Client: What is the target, and where is its binding site?

Consultant: It is a periplasmic heavy metal sensor from Muribaculaceae, possibly just one domain. The site is a helical surface mixing hydrophobic and charged side chains.

Client: The target sequence is: MLAITATSIAGATDKGQRAKWFEEMRRYKSEYIAERLKLDDKQKAEFTPVYEQMDIEIGRLNHEMRQLERNIRKNGESVTETEYEKAAEAQFEMRAKEASIERTYFPKFKKILTPQQLYELKNAERDFNRNLMDKHRRIRGNKH

My starting 69-residue minibinder is: MDETARDILVELVGKLMYEVIRYLANNPGDDLETVVRRFVKDELKDDNDEDFPDELTDRVVRSIREFLA

The two are predicted to dock like this:
Amino acid sequence: MLAITATSIAGATDKGQRAKWFEEMRRYKSEYIAERLKLDDKQKAEFTPVYEQMDIEIGRLNHEMRQLERNIRKNGESVTETEYEKAAEAQFEMRAKEASIERTYFPKFKKILTPQQLYELKNAERDFNRNLMDKHRRIRGNKH
Amino acid sequence: MDETARDILVELVGKLMYEVIRYLANNPGDDLETVVRRFVKDELKDDNDEDFPDELTDRVVRSIREFLA
């Protein structure tokens, strides 16, 4: 059982606890996707680490872009023209770079998943997003 | 709000929850509401509804707090 305490939401002093929140959330997402796609044990063992690697890579991309934006907000008039151009380029390229990461991982998924499972992967991700709050309610004793 | 808009909102809230929690894991000193507001602004770049960004921000903040409680 994942134990999330009131101290985990206390704010700036919970640095290690925020990492635990996400690690548990990422594992839950991977498990949800595996169940939704009806992966067998071999597929699940091969898919899960590859899928989590892709998610980490996308997360690093998002982090880098937001750090560029944060630098601009913090430094105001000392921001150089080159820094502005770099941040603007990142904004224009964000979706394309994210899609490029996903495209890089497609051949790896193709080796593990059936074509039908590959087709359903994006729908499984949308279903995860749609049901994230419902899963939380169901675990905490919500009746159905 | 009609059912189509509610379904879109639920999916969007879930998406933003995941992304914000991922961000905060890598930026543990950042304030939750400030981060959510920035993510919402980025998601809704050309939205002409002045109240929807604030509504979405509030819902995502509440959902994250409930999720972590």
């Amino acid at each position: 059982m994942l134990a999330i305490t009131a101290t985990s939401i206390a704010g700036a002093t919970d640095k290690g606890q925020r990492a635990k929140w996400f690690e548990e959330m990422r594992r839950y997402k991977s498990e949800y996707i595996a169940e939704r796609l009806k992966l067998d044990d071999k597929q699940k063992a091969e898919f899960t680490p590859v899928y989590e690697q892709m998610d980490i890579e996308i997360g690093r991309l998002n982090h880098e872009m937001r750090q560029l934006e944060r630098n601009i907000r913090k430094n105001g008039e000392s921001v150089t023209e080159t820094e502005y151009e770099k941040a603007a380029e990142a904004q224009f390229e964000m979706r394309a770079k994210e899609a490029s990461i996903e495209r890089t991982y497609f051949p790896k998924f193709k080796k593990i998943l059936t074509p039908q499972q590959l087709y359903e992967l994006k729908n499984a991700e949308r279903d995860f997003n749609r049901n994230l709050m419902d899963k939380h309610r169901r675990i905490r004793g919500n009746k159905h | 709000m009609d059912e189509t808009a509610r379904d879109i909102l639920v999916e969007l809230v879930g998406k933003l929850m995941y992304e914000v929690i991922r961000y905060l894991a890598n930026n543990p000193g950042d304030d939750l509401e400030t981060v959510v507001r920035r993510f919402v602004k980025d998601e809704l770049k050309d939205d002409n509804d002045e109240d929807f960004p604030d509504e979405l921000t509030d819902r995502v903040v509440r959902s994250i707090r409930e999720f972590l409680a």

Consultant: All structures and binding outcomes here are computed, not measured.

Client: Does Arg22Tyr compromise recognition of the target?

Consultant: Yes, predicted recognition suffers. In the binder's first helix, Arg22 lies against target Phe22 and Gly59 and forms a salt bridge with Asp55. Tyrosine cannot supply that charge, which may explain why no reliable pose emerges.

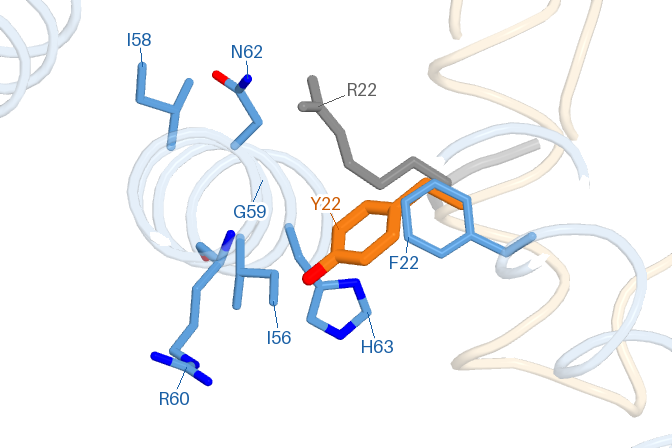
Arg22Tyr near target Phe22 and Gly59, with the old side chain gray, the new one orange and target residues blue. Each close-up shows one of several predicted models, with close polar atoms joined by dashes; the discussion ignores those that don't recur across predictions.

Client: Is Phe39Tyr likely to hurt the interaction?

Consultant: No, the predicted interaction stays about the same. This second-helix ring rests against target Arg66. Tyrosine keeps that contact and adds a hydrogen bond, perhaps worth little where water competes. The starting design remains the incumbent.

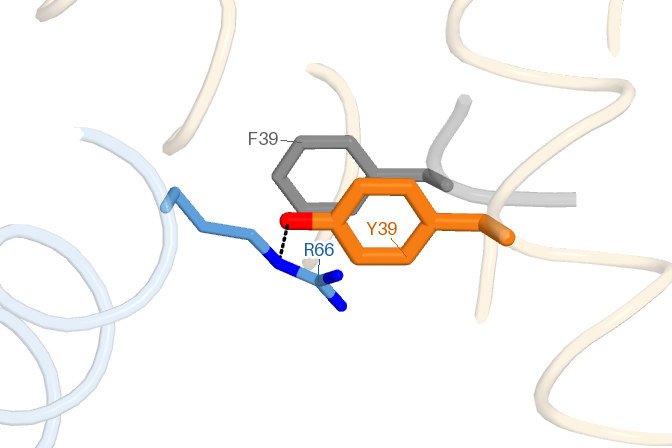
Phe39Tyr beside target Arg66.

Client: How does Arg22Ile + Tyr23Asp affect the favourability of binding?

Consultant: Predicted favourability falls sharply. The binder gives up both the charge that pairs with target Asp55 and the neighbouring ring that contacts target Arg66. The complex cannot be placed reliably, and this candidate cannot separate the two mutations.

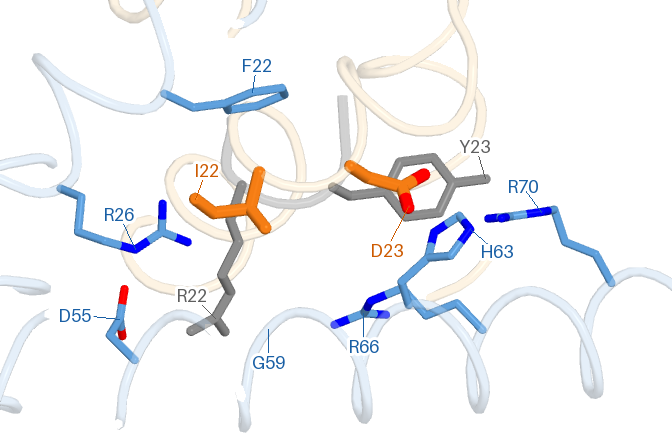
Arg22Ile + Tyr23Asp near target Phe22, Asp55 and Arg66.

Client: Should I order Leu24Val? Does it bind better or worse than the incumbent?

Consultant: Worse, by prediction. Binder Leu24, late in the first helix, touches target Arg18. Valine is shorter and less suited to helices; either could matter, but there is no dependable pose to inspect.

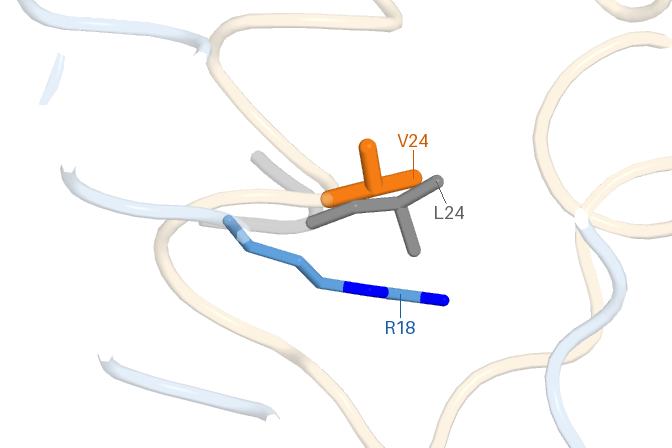
Leu24Val beside target Arg18.

Client: Is complex formation favoured or disfavoured by Ile21Gln + Asp30Gly?

Consultant: Strongly disfavoured in the model, with no convincing pose. The binder's first-helix Ile21 meets target Trp21, Phe22 and Met25, an oily patch for a polar amide. Replacing binder loop residue Asp30 also removes a salt bridge to target Arg70. Either could be responsible.

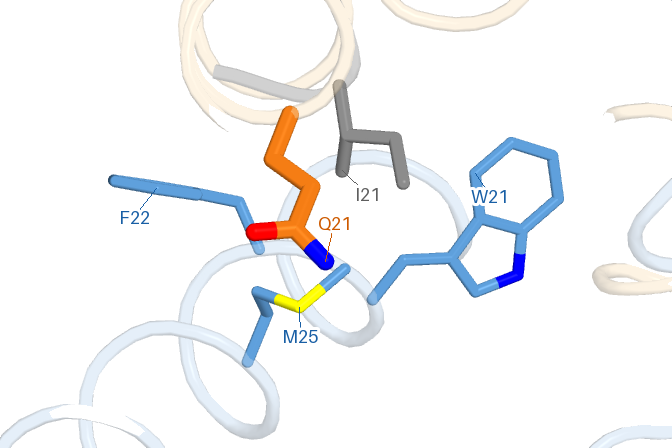
Ile21Gln, laid onto the earlier design's pose, with target Trp21, Phe22 and Met25.

Client: Does Leu24Ile + Asn27Ser compromise recognition?

Consultant: Yes, predicted recognition is badly compromised, and the pose is uncertain. Isoleucine, branched like valine, replaces the leucine touching target Arg18. Binder loop residue Asn27 hydrogen-bonds to target His63 and Gln67, which the shorter serine may not reach.

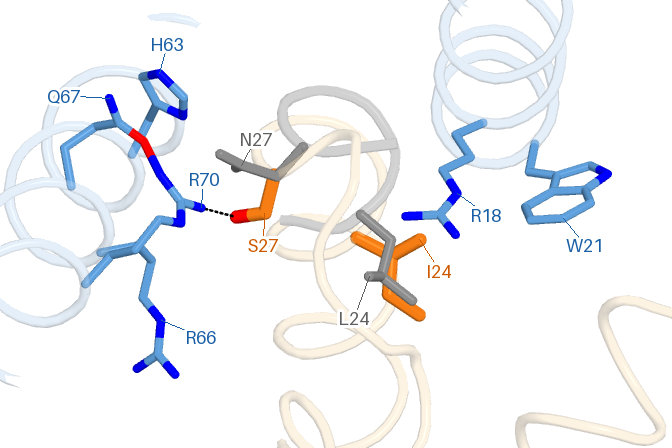
Leu24Ile + Asn27Ser near target Arg18, His63 and Gln67.

Client: Is Tyr23Asp alone likely to hurt the interaction?

Consultant: No, it is predicted to help, and becomes the incumbent. The tyrosine leaned on target Arg66; aspartate only grazes Asn62, His63 and Arg66. Negative charge plausibly suits this arginine-rich region, although no salt bridge appears. Binder Lys15 and Lys45 also gain contacts with target Asn129 and Arg95, respectively. This points to Arg22Ile as the likely problem in the earlier pair.

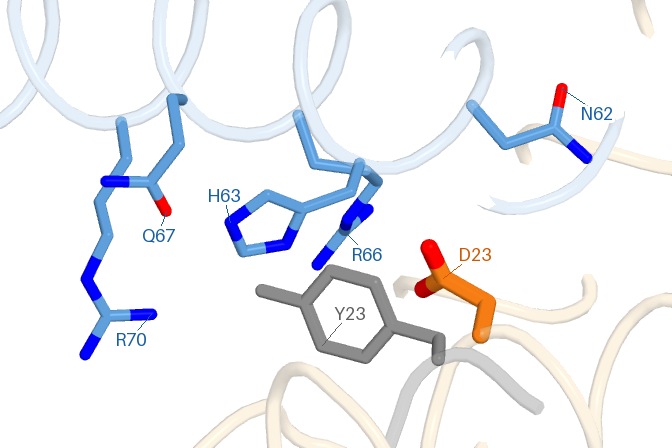
Tyr23Asp near target Asn62, His63 and Arg66.

Client: What does Glu11Met + Lys15Ile do to the favourability of binding?

Consultant: It drops steeply in the prediction, leaving no trustworthy pose. In the binder's first helix, Glu11 forms salt bridges with target Arg126 and Arg130, while Lys15 touches Asn129. Two hydrophobic replacements probably suit this polar patch poorly.

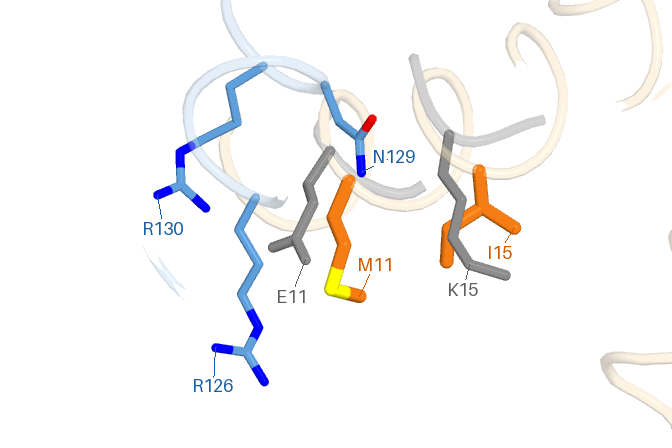
Glu11Met + Lys15Ile, laid onto the earlier design's pose, with target Arg126, Asn129 and Arg130.

Client: If I order Arg22Leu + Asn26Arg, should I expect better or worse binding?

Consultant: Expect much worse. Leucine keeps contact with target Phe22 but loses the Asp55 salt bridge. At the end of the binder's first helix, Asn26 rested on target His63; arginine merely brushes Ile56, Gly59 and Arg60. The binder shifts, its Tyr18 and Ile21 both leaving target Phe22.

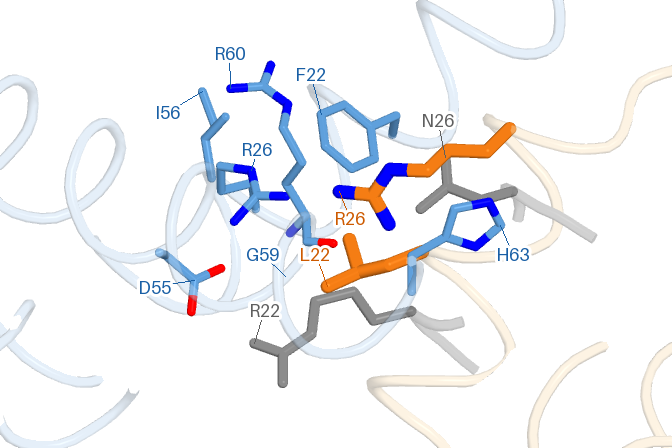
Arg22Leu + Asn26Arg near target Phe22, Asp55, Arg60 and His63.

Client: Does Arg22Phe + Arg38Asp favour complex formation?

Consultant: No, it is predicted to disfavour it heavily, and no reliable pose results. The binder's second-helix Arg38 sits near target Arg66 and Arg73, so aspartate could ease repulsion, but it forfeits a salt bridge to Glu69. Phenylalanine also forfeits the one to target Asp55.

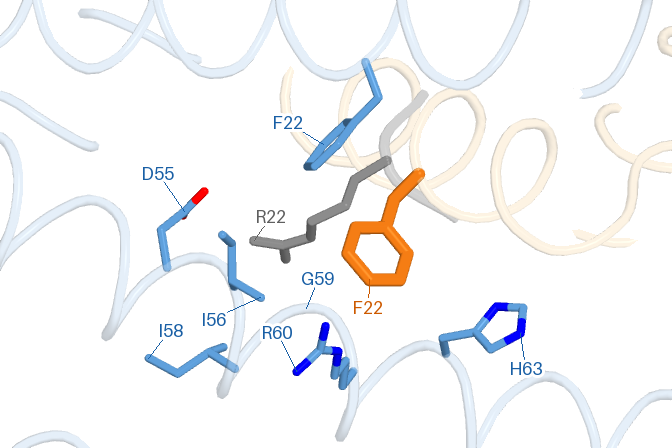
Arg22Phe near target Phe22, Asp55 and Gly59.

Client: Does Arg22Phe + Val35Thr compromise recognition?

Consultant: Yes, severely, according to the model, which finds no settled pose. Val35, in the binder's second helix, has no consistent target contact here, so suspicion falls mainly on losing the arginine that pairs with target Asp55.

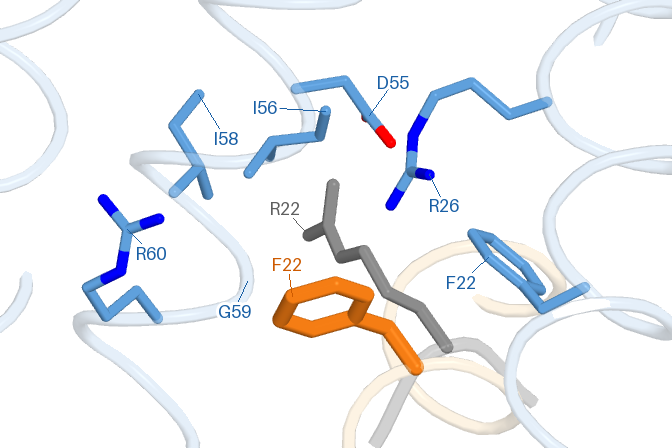
Arg22Phe, laid onto the earlier design's pose, with target Phe22 and Asp55.

Client: Would Asp42Ser + Leu68Trp hurt the interaction?

Consultant: No, the prediction improves, making this the incumbent. In the binder's second helix, position 42 trades a backbone hydrogen bond with target Arg95 for contact with Met94. In its third, the larger tryptophan keeps target Ile9 but loses Trp21. Binder Glu19 gains a salt bridge to target Arg95, while binder Lys15 replaces Lys45 near that like charge. Rearranged charges may contribute, but neither mutation can be credited alone.

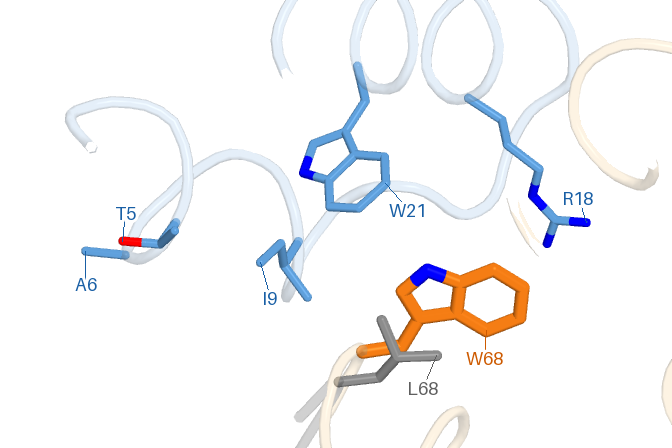
Leu68Trp near target Ile9, Arg18 and Trp21.

Client: How does Ile21Gly + Val35Thr affect the favourability of binding?

Consultant: It is essentially unchanged in the prediction, so the incumbent stays. Glycine gives up packing against target Trp21 and scarcely reaches Phe22. Threonine weakens the contact that binder Val35 now makes with target Arg66. A new hydrogen bond from binder Asn26 to the backbone of target Gly59 may compensate, but the contacts don't fully explain this tolerance.

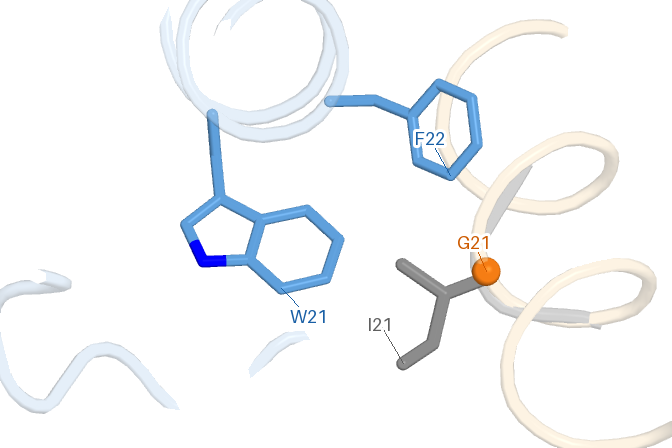
Ile21Gly beside target Trp21 and Phe22.

Client: Is Arg22Lys + Asn27Leu worth ordering over the incumbent?

Consultant: No, predicted binding is far worse, with no credible pose. Lysine keeps the charge but may not reproduce arginine's fit against target Phe22, Asp55, Ile58 and Gly59. Leucine cannot make binder Asn27's side-chain hydrogen bonds, with target His63 and Arg70 now that residue's partners. Lysine alone remains untested.

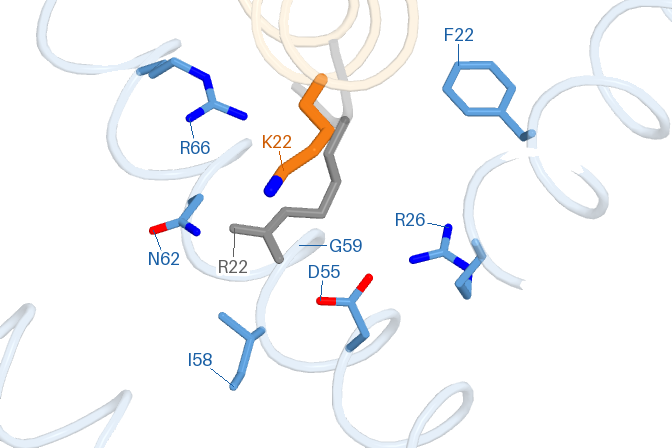
Arg22Lys near target Phe22, Asp55, Ile58 and Gly59.

Client: Is complex formation favoured or disfavoured by Val10Met + Asn26Ile?

Consultant: Favoured in the model, and this becomes the incumbent. First-helix methionine retains valine's partners, target Arg130 and Met133, while isoleucine stays against His63 without the earlier backbone hydrogen bond. Binder Met17, Ile21 and Phe67 gain contacts with target His136, Met25 and Ile139, respectively. Better packing may outweigh the losses, which include binder Glu19's salt bridge, though neither mutation is isolated.

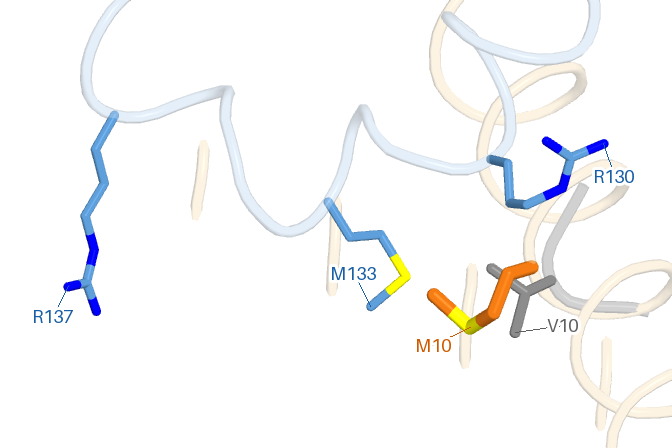
Val10Met near target Arg130 and Met133.

Client: Does Arg59Gln + Phe67Trp compromise recognition?

Consultant: Yes, predicted recognition declines. Both lie in the binder's third helix. Arg59 has no stable contact, and glutamine only skims target Met133. Tryptophan keeps phenylalanine's partners: target Trp21, Met25, His136, Ile139 and Arg140. Binder Glu11 loses its salt bridge to target Arg126, but the local contacts don't explain the decline.

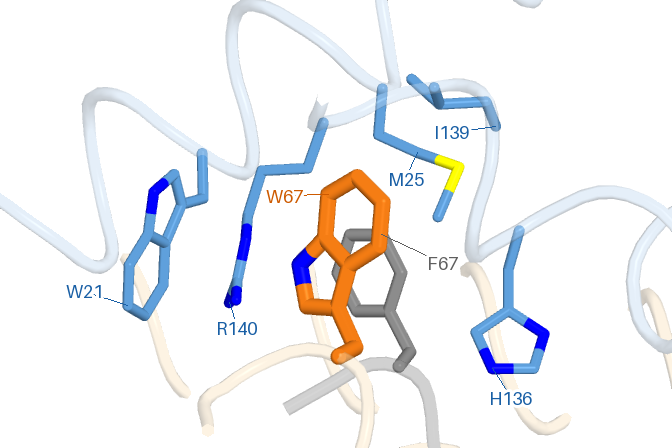
Phe67Trp among target Trp21, Met25, His136, Ile139 and Arg140.

Client: Is Arg22Phe + Phe67Trp likely to hurt the interaction?

Consultant: Yes, the model suggests considerable harm. Phenylalanine still touches target Phe22 and Gly59 but loses the Asp55 salt bridge. The binder shifts, and tryptophan leaves target Trp21, Ile139 and Arg140, resting on Met25, Tyr28 and His136. A new salt bridge between binder Glu19 and target Arg66 apparently cannot compensate.

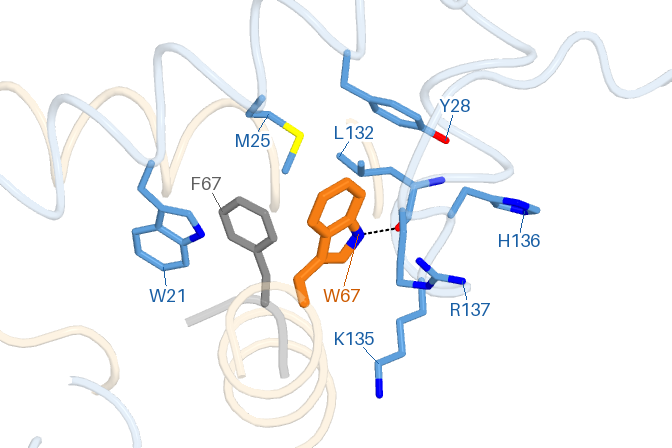
Phe67Trp near target Met25, Tyr28 and His136.

Client: Which design is best overall?

Consultant: The one carrying Val10Met + Tyr23Asp + Asn26Ile + Asp42Ser + Leu68Trp. It is predicted to bind far better than the start, with a confidently modelled interface.

Its sequence is: MDETARDILMELVGKLMYEVIRDLAINPGDDLETVVRRFVKSELKDDNDEDFPDELTDRVVRSIREFWA

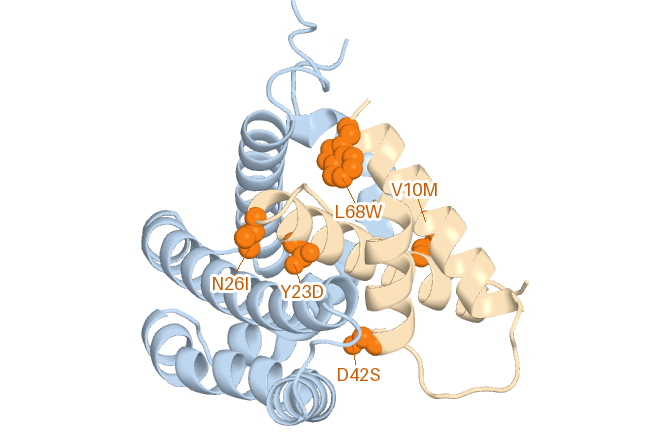
The final complex, with the target pale blue, the binder pale orange and side chains that differ from the start as orange spheres.

Client: What does this target want from a binder?

Consultant: The predictions favour arginine at binder position 22, packed against target Phe22 and paired with Asp55. Every candidate replacing it fares worse, although only tyrosine is tested alone. Binder Tyr18, never mutated, also hydrogen-bonds to Asp55 amid extensive packing.

They favour acidic residues facing the target's arginines: binder Glu11 by Arg126 and Arg130, Asp23 by Arg66, and Asp30 by Arg70 and Arg73. Only Asp23 has the support of a single mutation.

For packing, the preferred design has binder Met10 and Met17 around target Met133 and Leu132, Ile26 on His63, Phe67 between Trp21 and Ile139, and Trp68 now by Arg18 and Trp21. Binder positions 35 and 39 appear more forgiving, and position 21 tolerates glycine in one pairing.

The predictions argue against removing binder Arg22 or putting branched valine or isoleucine in place of Leu24. More tentatively, since these come only in pairs, they discourage replacing binder Asn27, enlarging Phe67, or making positions 11 and 15 hydrophobic.